# Designing a nanobody against gamma-glutamylcyclotransferase

Target, gamma-glutamylcyclotransferase from Cyanophyceae: MRVFVYGTLKPGERFHQSYCADRLTSAQPAIARGQLFHLSLCGYPAMIVGDRQVRGFLLSFTEPSILSNLDWLEDYDPNSSPELNDYNRQEIEVFDTDGNSLGQAWAYIMNPERVRANGGIDLIDGWWEGNKY

Starting nanobody, numbered sequentially along the chain: QVQLQESGGGVVGPGGSLRLACAFSGRNRILIAMAWFRQTPGEERDFVAAINWENYKPSYGDFVEGRFTITRDNAKNTVNLQMNFLKPEDTADYYCAATLERGIPRHQPYWGQGTQVTVSS

Folding the sequences together gives this model.
Amino acid sequence: MRVFVYGTLKPGERFHQSYCADRLTSAQPAIARGQLFHLSLCGYPAMIVGDRQVRGFLLSFTEPSILSNLDWLEDYDPNSSPELNDYNRQEIEVFDTDGNSLGQAWAYIMNPERVRANGGIDLIDGWWEGNKY
Amino acid sequence: QVQLQESGGGVVGPGGSLRLACAFSGRNRILIAMAWFRQTPGEERDFVAAINWENYKPSYGDFVEGRFTITRDNAKNTVNLQMNFLKPEDTADYYCAATLERGIPRHQPYWGQGTQVTVSS
Repeated sequence: MRVFVYGTLKPGERFHQSYCADRLTSAQPAIARGQLFHLSLCGYPAMIVGDRQVRGFLLSFTEPSILSNLDWLEDYDPNSSPELNDYNRQEIEVFDTDGNSLGQAWAYIMNPERVRANGGIDLIDGWWEGNKY
Repeated sequence: QVQLQESGGGVVGPGGSLRLACAFSGRNRILIAMAWFRQTPGEERDFVAAINWENYKPSYGDFVEGRFTITRDNAKNTVNLQMNFLKPEDTADYYCAATLERGIPRHQPYWGQGTQVTVSS
């Protein structure tokens, strides 16, 4: 089970230790297509669908149950309409830093209208650091 | 019950100044951020400024260009927006927003009712 992370779940960020570290089998730098924002009203980032590069990590886990913990953190309900969720979990293609495909991984994607409503600031280099915001 | 009360809107000439205030009330509620947005008829709300309640760092929309300053008053759970060098394009309804810790959707702000700012020559 693999998840692309770009924010508070990245190694060295606020929630990595509590949600990820003890259950990981691997973590590697990765890139996905999209656009990345800092949410000024939330203090954490969001990714939307787009053509730019979002830089993060591909995390691998042994237990499928990790998705339930991450869904709770991201306030994602698979039984809700997508418009009612803050983030929606979907599979996306991820790449290594050389541009080679690493296959599909789960990612949490926000609706652009929600990004605007939360004071989104465009992160043009596709990289978020919690200590900068 | 959460309540946001805006004040300070009004009419001013170009180049003038206004100071908006927003008071948050919410028993046993913990703020993440308070913010200002603005809206003109027929358009989506534009982000003006926010201040983080944990680290006190402000952020601003691009159109602000250093003309506005957001500050907080810790004693009153109040955020202020000092608006200087106002232009006709700053005319809008200004809305206070707040985000709260868990128990309420943390990605959906609570909104005030707005205060009108008019910049006219």

All structures and changes in binding described here are computed predictions, not measurements.

## Round 1: Leucine in place of Ala50 and of Asn55

With both mutations in CDR2, predicted affinity falls sharply. In the starting design, Ala50 rests against the target's Ser40, and Asn55 hydrogen-bonds to the backbone of the target's Tyr133. The mutant cannot be placed reliably on the target. Leucine may crowd position 50, and its side chain cannot hydrogen-bond at 55, but either mutation could be responsible. Neither is kept.

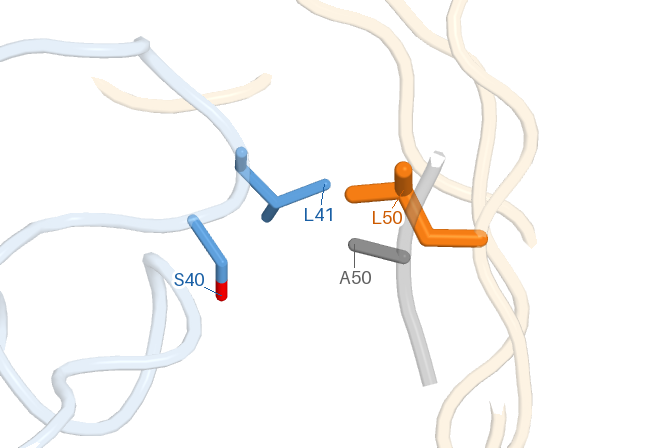
Leucine in place of Ala50 near the target's Ser40 and Leu41, with the old side chain gray, the new one orange and target residues blue. Throughout, dashed lines are the polar contacts of just the one model drawn; the description keeps to bonds found in a majority of the models.

## Round 2: Isoleucine in place of Gln108

This CDR3 mutation leaves predicted affinity essentially unchanged. Glutamine only grazes the target's Arg114, while isoleucine settles against it. Elsewhere, the binder's Ser59 loses its hydrogen bond to the target's Ser40, so gain and loss may cancel. Gln108 stays.

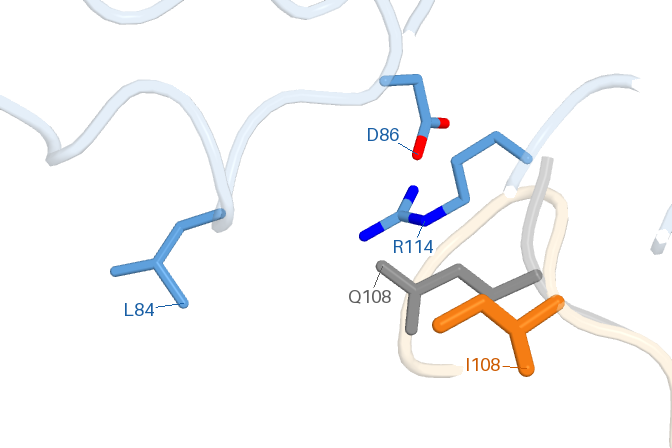
Isoleucine in place of Gln108, with the target's Leu84, Asp86 and Arg114.

## Round 3: Leucine in place of Arg106

The modelled interaction gets weaker with this CDR3 mutation. Arginine brushes the target's Tyr44 and Asp75, and leucine makes similarly faint contact with Asp75 and Asp86. The contacts explain little, though a positive charge plausibly suits these acidic neighbours better. The starting sequence remains the working design.

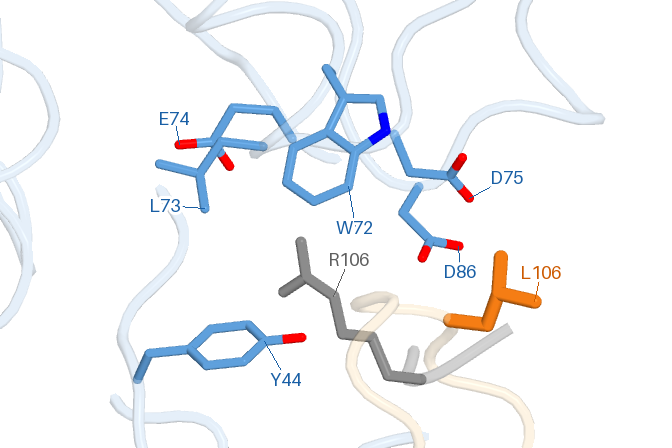
Leucine in place of Arg106, with the target's Tyr44, Trp72, Asp75 and Asp86.

## Round 4: Methionine in place of Ala33, lysine in place of Arg102

This variant is predicted to bind far more weakly, and no convincing complex emerges. Ala33 in CDR1 lies against the target's Leu41, whereas Arg102 in CDR3 has no consistent partner. Crowding by methionine is a reasonable suspect, but the mutations are not tested separately. Both are dropped.

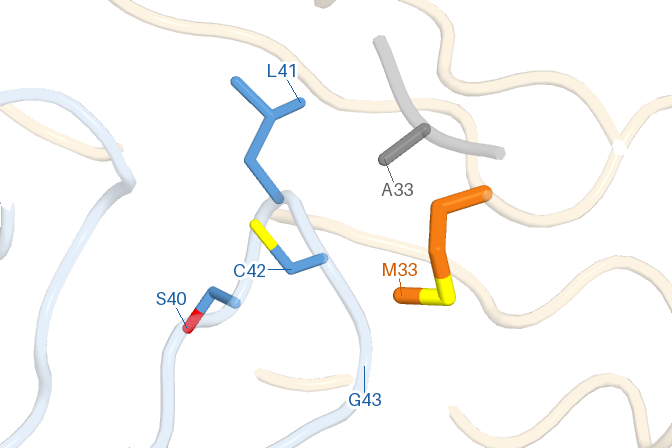
Methionine in place of Ala33, beside target residues Ser40 to Gly43.

## Round 5: Leucine in place of Ile104, histidine in place of Pro105

Predicted affinity rises with this CDR3 pair. Neither original residue holds a lasting contact with the target. Now Leu104 meets the target's hydrophobic Phe15, Tyr19 and Leu73. His105 nestles among the target's Thr8, Tyr44, Leu73 and Glu74, hydrogen-bonding to Thr8 and Glu74 and, through its backbone, to Tyr44.

The binder's Arg106 also engages the target's Trp72, and its Asn52 bonds to the Tyr133 backbone, although Ser59 loses its bond to Ser40. Anchoring a loose stretch of loop probably explains the gain, which belongs to the pair. Both mutations enter the working design.

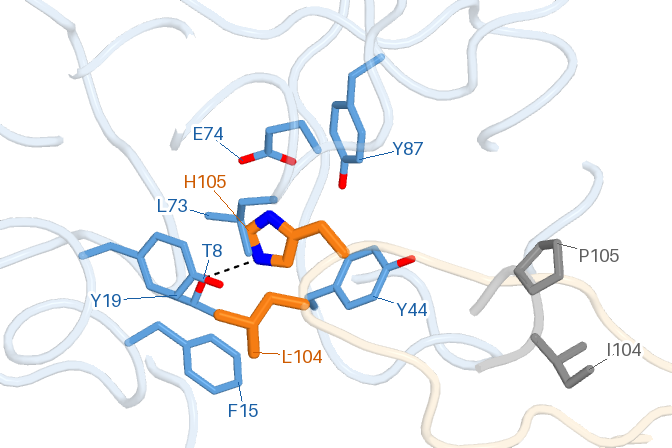
Leucine in place of Ile104 and histidine in place of Pro105, with the old binder laid onto the new pose near the target's Thr8, Phe15, Tyr44 and Glu74.

## Round 6: Tyrosine in place of His107

The modelled interaction becomes much weaker after this CDR3 mutation. Like histidine, tyrosine touches the target's Cys42 and Tyr44, and it adds a hydrogen bond to Arg14. However, the binder's His105 loses hold of the target's Thr8, and Leu104 leaves the target's Leu73. The larger ring seems to unseat its neighbours, so His107 is retained.

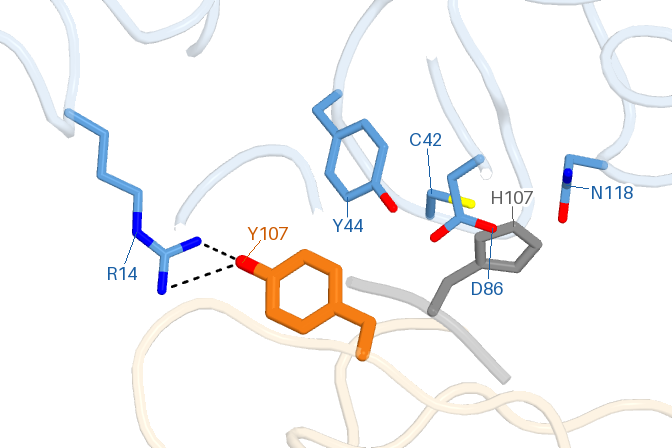
Tyrosine in place of His107, with the target's Arg14, Cys42 and Tyr44.

## Round 7: Proline in place of Leu104

The nanobody is predicted to bind more tightly with proline here. It keeps leucine's contact with the target's Phe15 and exchanges Tyr19 and Leu73 for Trp72. The binder's Ser59 and His107 gain hydrogen bonds to the target's Ser40 and Tyr44, respectively, while His105 eases off Glu74 and Pro109 leaves Leu41. Proline sits well against aromatic rings and restricts the backbone, and either property could help. It is carried forward.

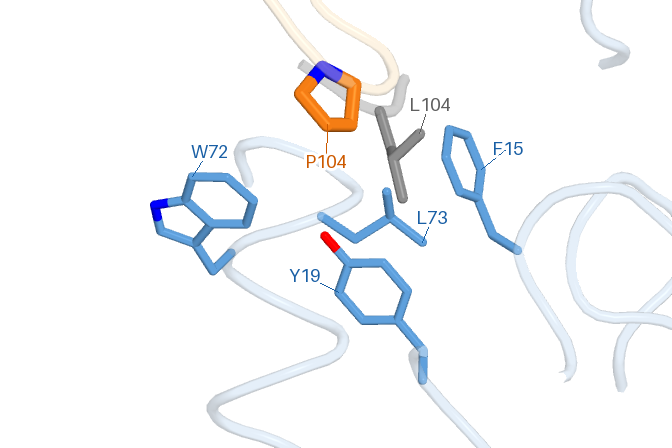
Proline in place of Leu104, with the target's Phe15, Tyr19, Trp72 and Leu73.

## Round 8: Isoleucine in place of Thr99

Predicted affinity drops steeply with this mutation near the start of CDR3. Threonine touches the target's Leu41 and hydrogen-bonds to its backbone, while the isoleucine variant has no dependable binding pose. Isoleucine is bulkier and lacks the hydroxyl, so it may both crowd the site and leave a backbone group unpaired. The mutation is discarded.

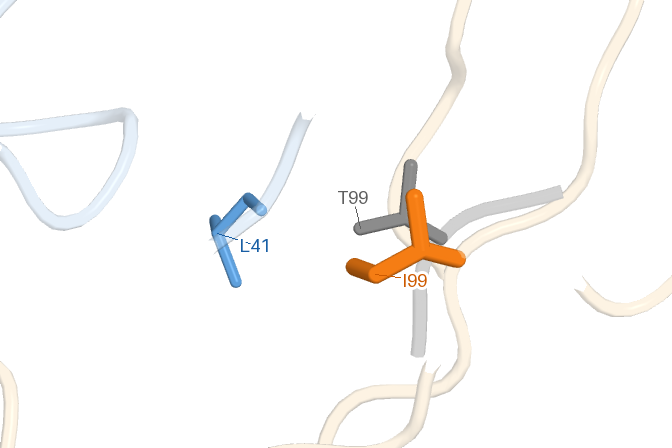
Isoleucine in place of Thr99, beside the target's Leu41.

## Round 9: Asparagine in place of Arg106

Asparagine makes the modelled interaction weaker. Arginine by now lies along the target's Trp72, hydrogen-bonds to its backbone and forms a salt bridge with Asp75. Asparagine reaches only Asp75, with a neutral hydrogen bond. Other contacts shift too, with the binder's His107 losing its bonds to the target's Tyr44 and Asn118. Together with round 3, this suggests that positive charge and reach matter here. Arg106 stays.

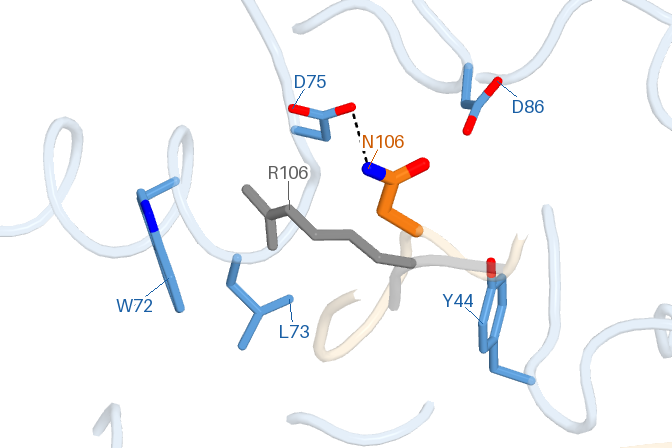
Asparagine in place of Arg106, with the target's Trp72, Leu73 and Asp75.

## Round 10: Serine in place of Thr99

Here predicted affinity rises. Serine preserves both the contact with the target's Leu41 and the hydrogen bond to its backbone, while the binder's His107 loses its bond to the target's Tyr44. These contacts do not explain the improvement. Considering isoleucine as well, the site may prefer a hydroxyl with minimal bulk. Ser99 joins the working design.

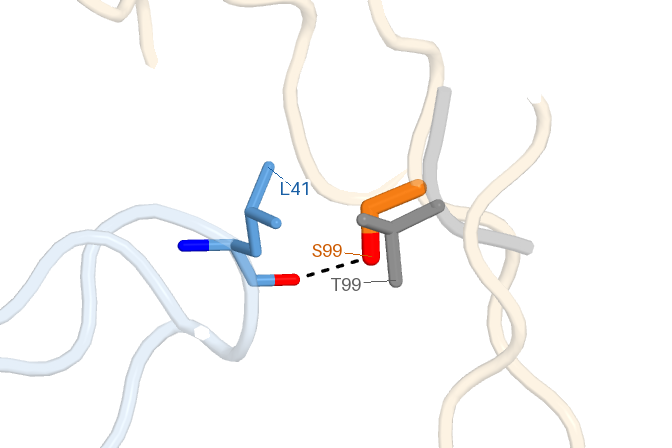
Serine in place of Thr99, beside the target's Leu41.

## Round 11: Lysine in place of Gly103

This CDR3 variant is predicted to bind more weakly. Glycine has no regular partner, whereas lysine touches the target's Trp72, bonds to its backbone and forms a salt bridge with Asp75. Meanwhile, the binder's Arg106 loses its own hold on Trp72. Lysine appears to compete for a site already filled, and the loop may also need glycine's flexibility. Gly103 is kept.

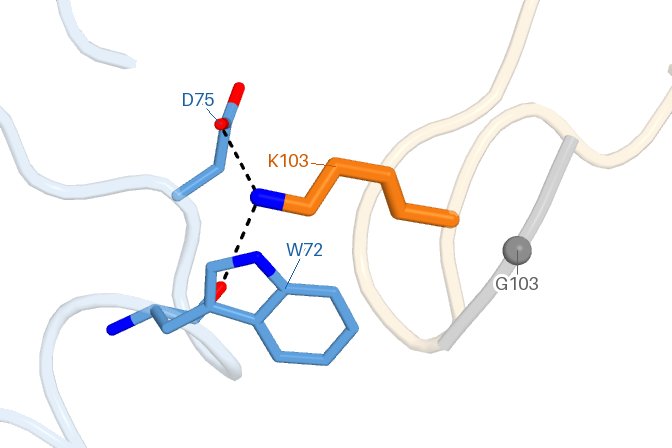
Lysine in place of Gly103, with the target's Trp72 and Asp75.

## Round 12: Leucine in place of Pro104

Returning to leucine makes predicted affinity fall a long way. The side chain still meets the target's Phe15 but trades Trp72 for Tyr19. This agrees with round 7 and suggests that hydrophobicity alone cannot replace proline's shape or rigidity. The working design is unchanged.

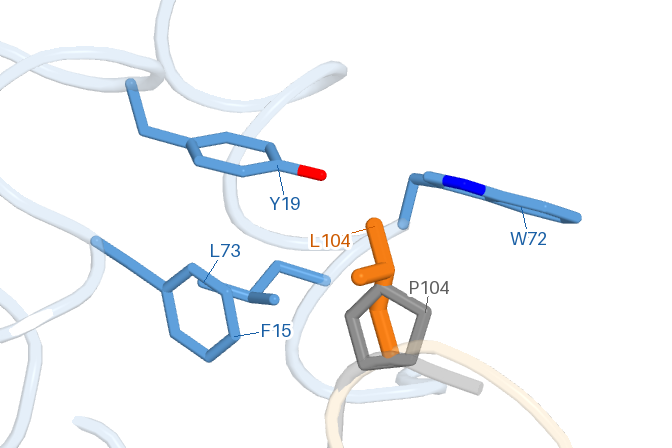
Leucine in place of Pro104, with the target's Phe15, Tyr19, Trp72 and Leu73.

## Round 13: Lysine in place of Pro104

With lysine, the modelled interaction is far weaker. Proline's contacts with the target's Phe15 and Trp72 vanish, and lysine finds no stable replacement. The binder's Arg106 also lets go of Trp72. A flexible, charged residue apparently fails to seat this part of the loop, so proline remains.

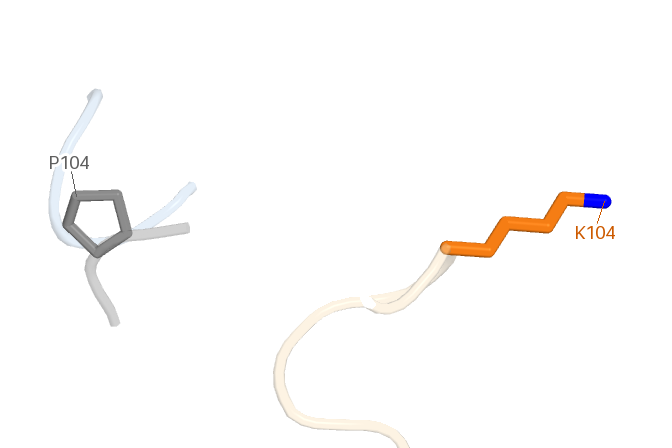
Lysine in place of Pro104, with the old binder laid onto the new pose and no target residue close enough to draw.

## Round 14: Phenylalanine in place of His105

A large fall in predicted affinity follows this mutation. Phenylalanine occupies much the same site, touching the target's Thr8, Leu9, Phe15, Leu73 and Glu74 and keeping the backbone hydrogen bond to Tyr44. Its ring, however, cannot make histidine's hydrogen bonds to Thr8 and Glu74. Covering those polar groups without pairing them is the likely cost. His105 stays.

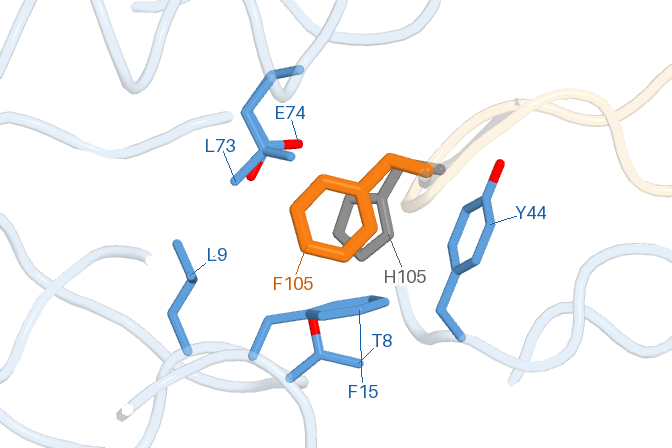
Phenylalanine in place of His105, with the target's Thr8, Leu9, Phe15, Tyr44, Leu73 and Glu74.

## Round 15: Isoleucine in place of Pro109

The modelled interaction stays about as strong with this CDR3 mutation. Proline has no persistent target contact at this stage. Isoleucine reaches the target's Leu41, as does the binder's Ala35, but the added contact brings no clear benefit. The mutation is not adopted.

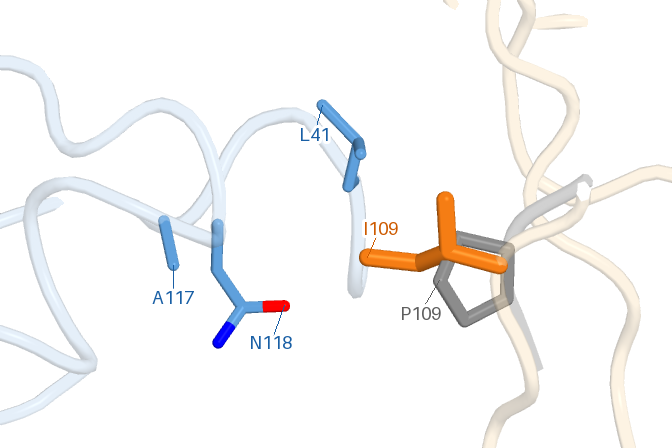
Isoleucine in place of Pro109, with the target's Leu41, Ala117 and Asn118.

## The final design

The best design is the one from round 10: QVQLQESGGGVVGPGGSLRLACAFSGRNRILIAMAWFRQTPGEERDFVAAINWENYKPSYGDFVEGRFTITRDNAKNTVNLQMNFLKPEDTADYYCAASLERGPHRHQPYWGQGTQVTVSS

It carries serine in place of Thr99, proline in place of Ile104 and histidine in place of Pro105. It is predicted to bind much more tightly than the starting nanobody, and its interface is modelled with confidence.

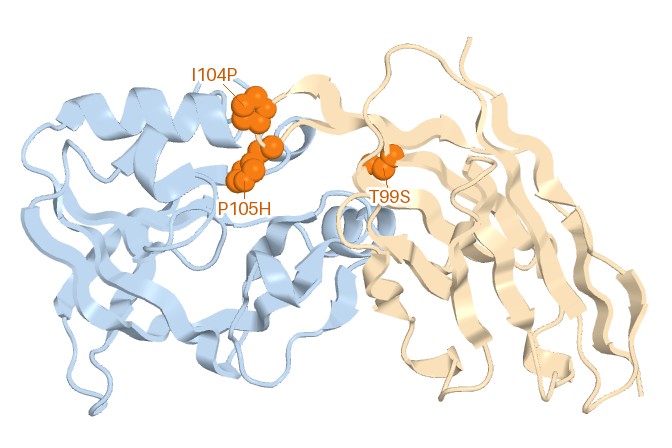
The final complex, with the target pale blue, the binder pale orange and side chains that differ from the start as orange spheres.

## What this target wants from a binder

The predictions favor a well-seated CDR3. Position 99 does best with a small hydroxyl side chain bonding to the target's Leu41 backbone, and 104 with proline against Phe15 and Trp72. At 105, the preference is for histidine's polar ring, paired with the target's Thr8 and Glu74. At 106, it is for a long, positive side chain reaching Trp72 and Asp75. Histidine suits 107, beside the target's Cys42 and Asn118.

Other modelled contacts support this loop, though none is tested alone. The binder's Ile32, Phe37 and Phe47 provide hydrophobic cover around the target's Ser40 to Cys42, Ala117, Gly119 and Ile121. Its Glu44 and Asp46 pair with the target's Arg116, and Glu101 with Arg14. In CDR2, Asn52, Asn55 and Lys57 hydrogen-bond to the backbone at the target's C-terminal end.

The predictions disfavor replacing hydrogen-bonding side chains at binder positions 99 and 105 with hydrophobic ones, giving up Pro104 or Arg106, enlarging His107 to tyrosine, or putting lysine at 103. Enlarging Ala33 or Ala50 is suspect, but the evidence comes only from paired mutations. Extra hydrophobic contact at 108 or 109 makes little difference, and new contacts are a poor bargain when they displace those already holding the loop.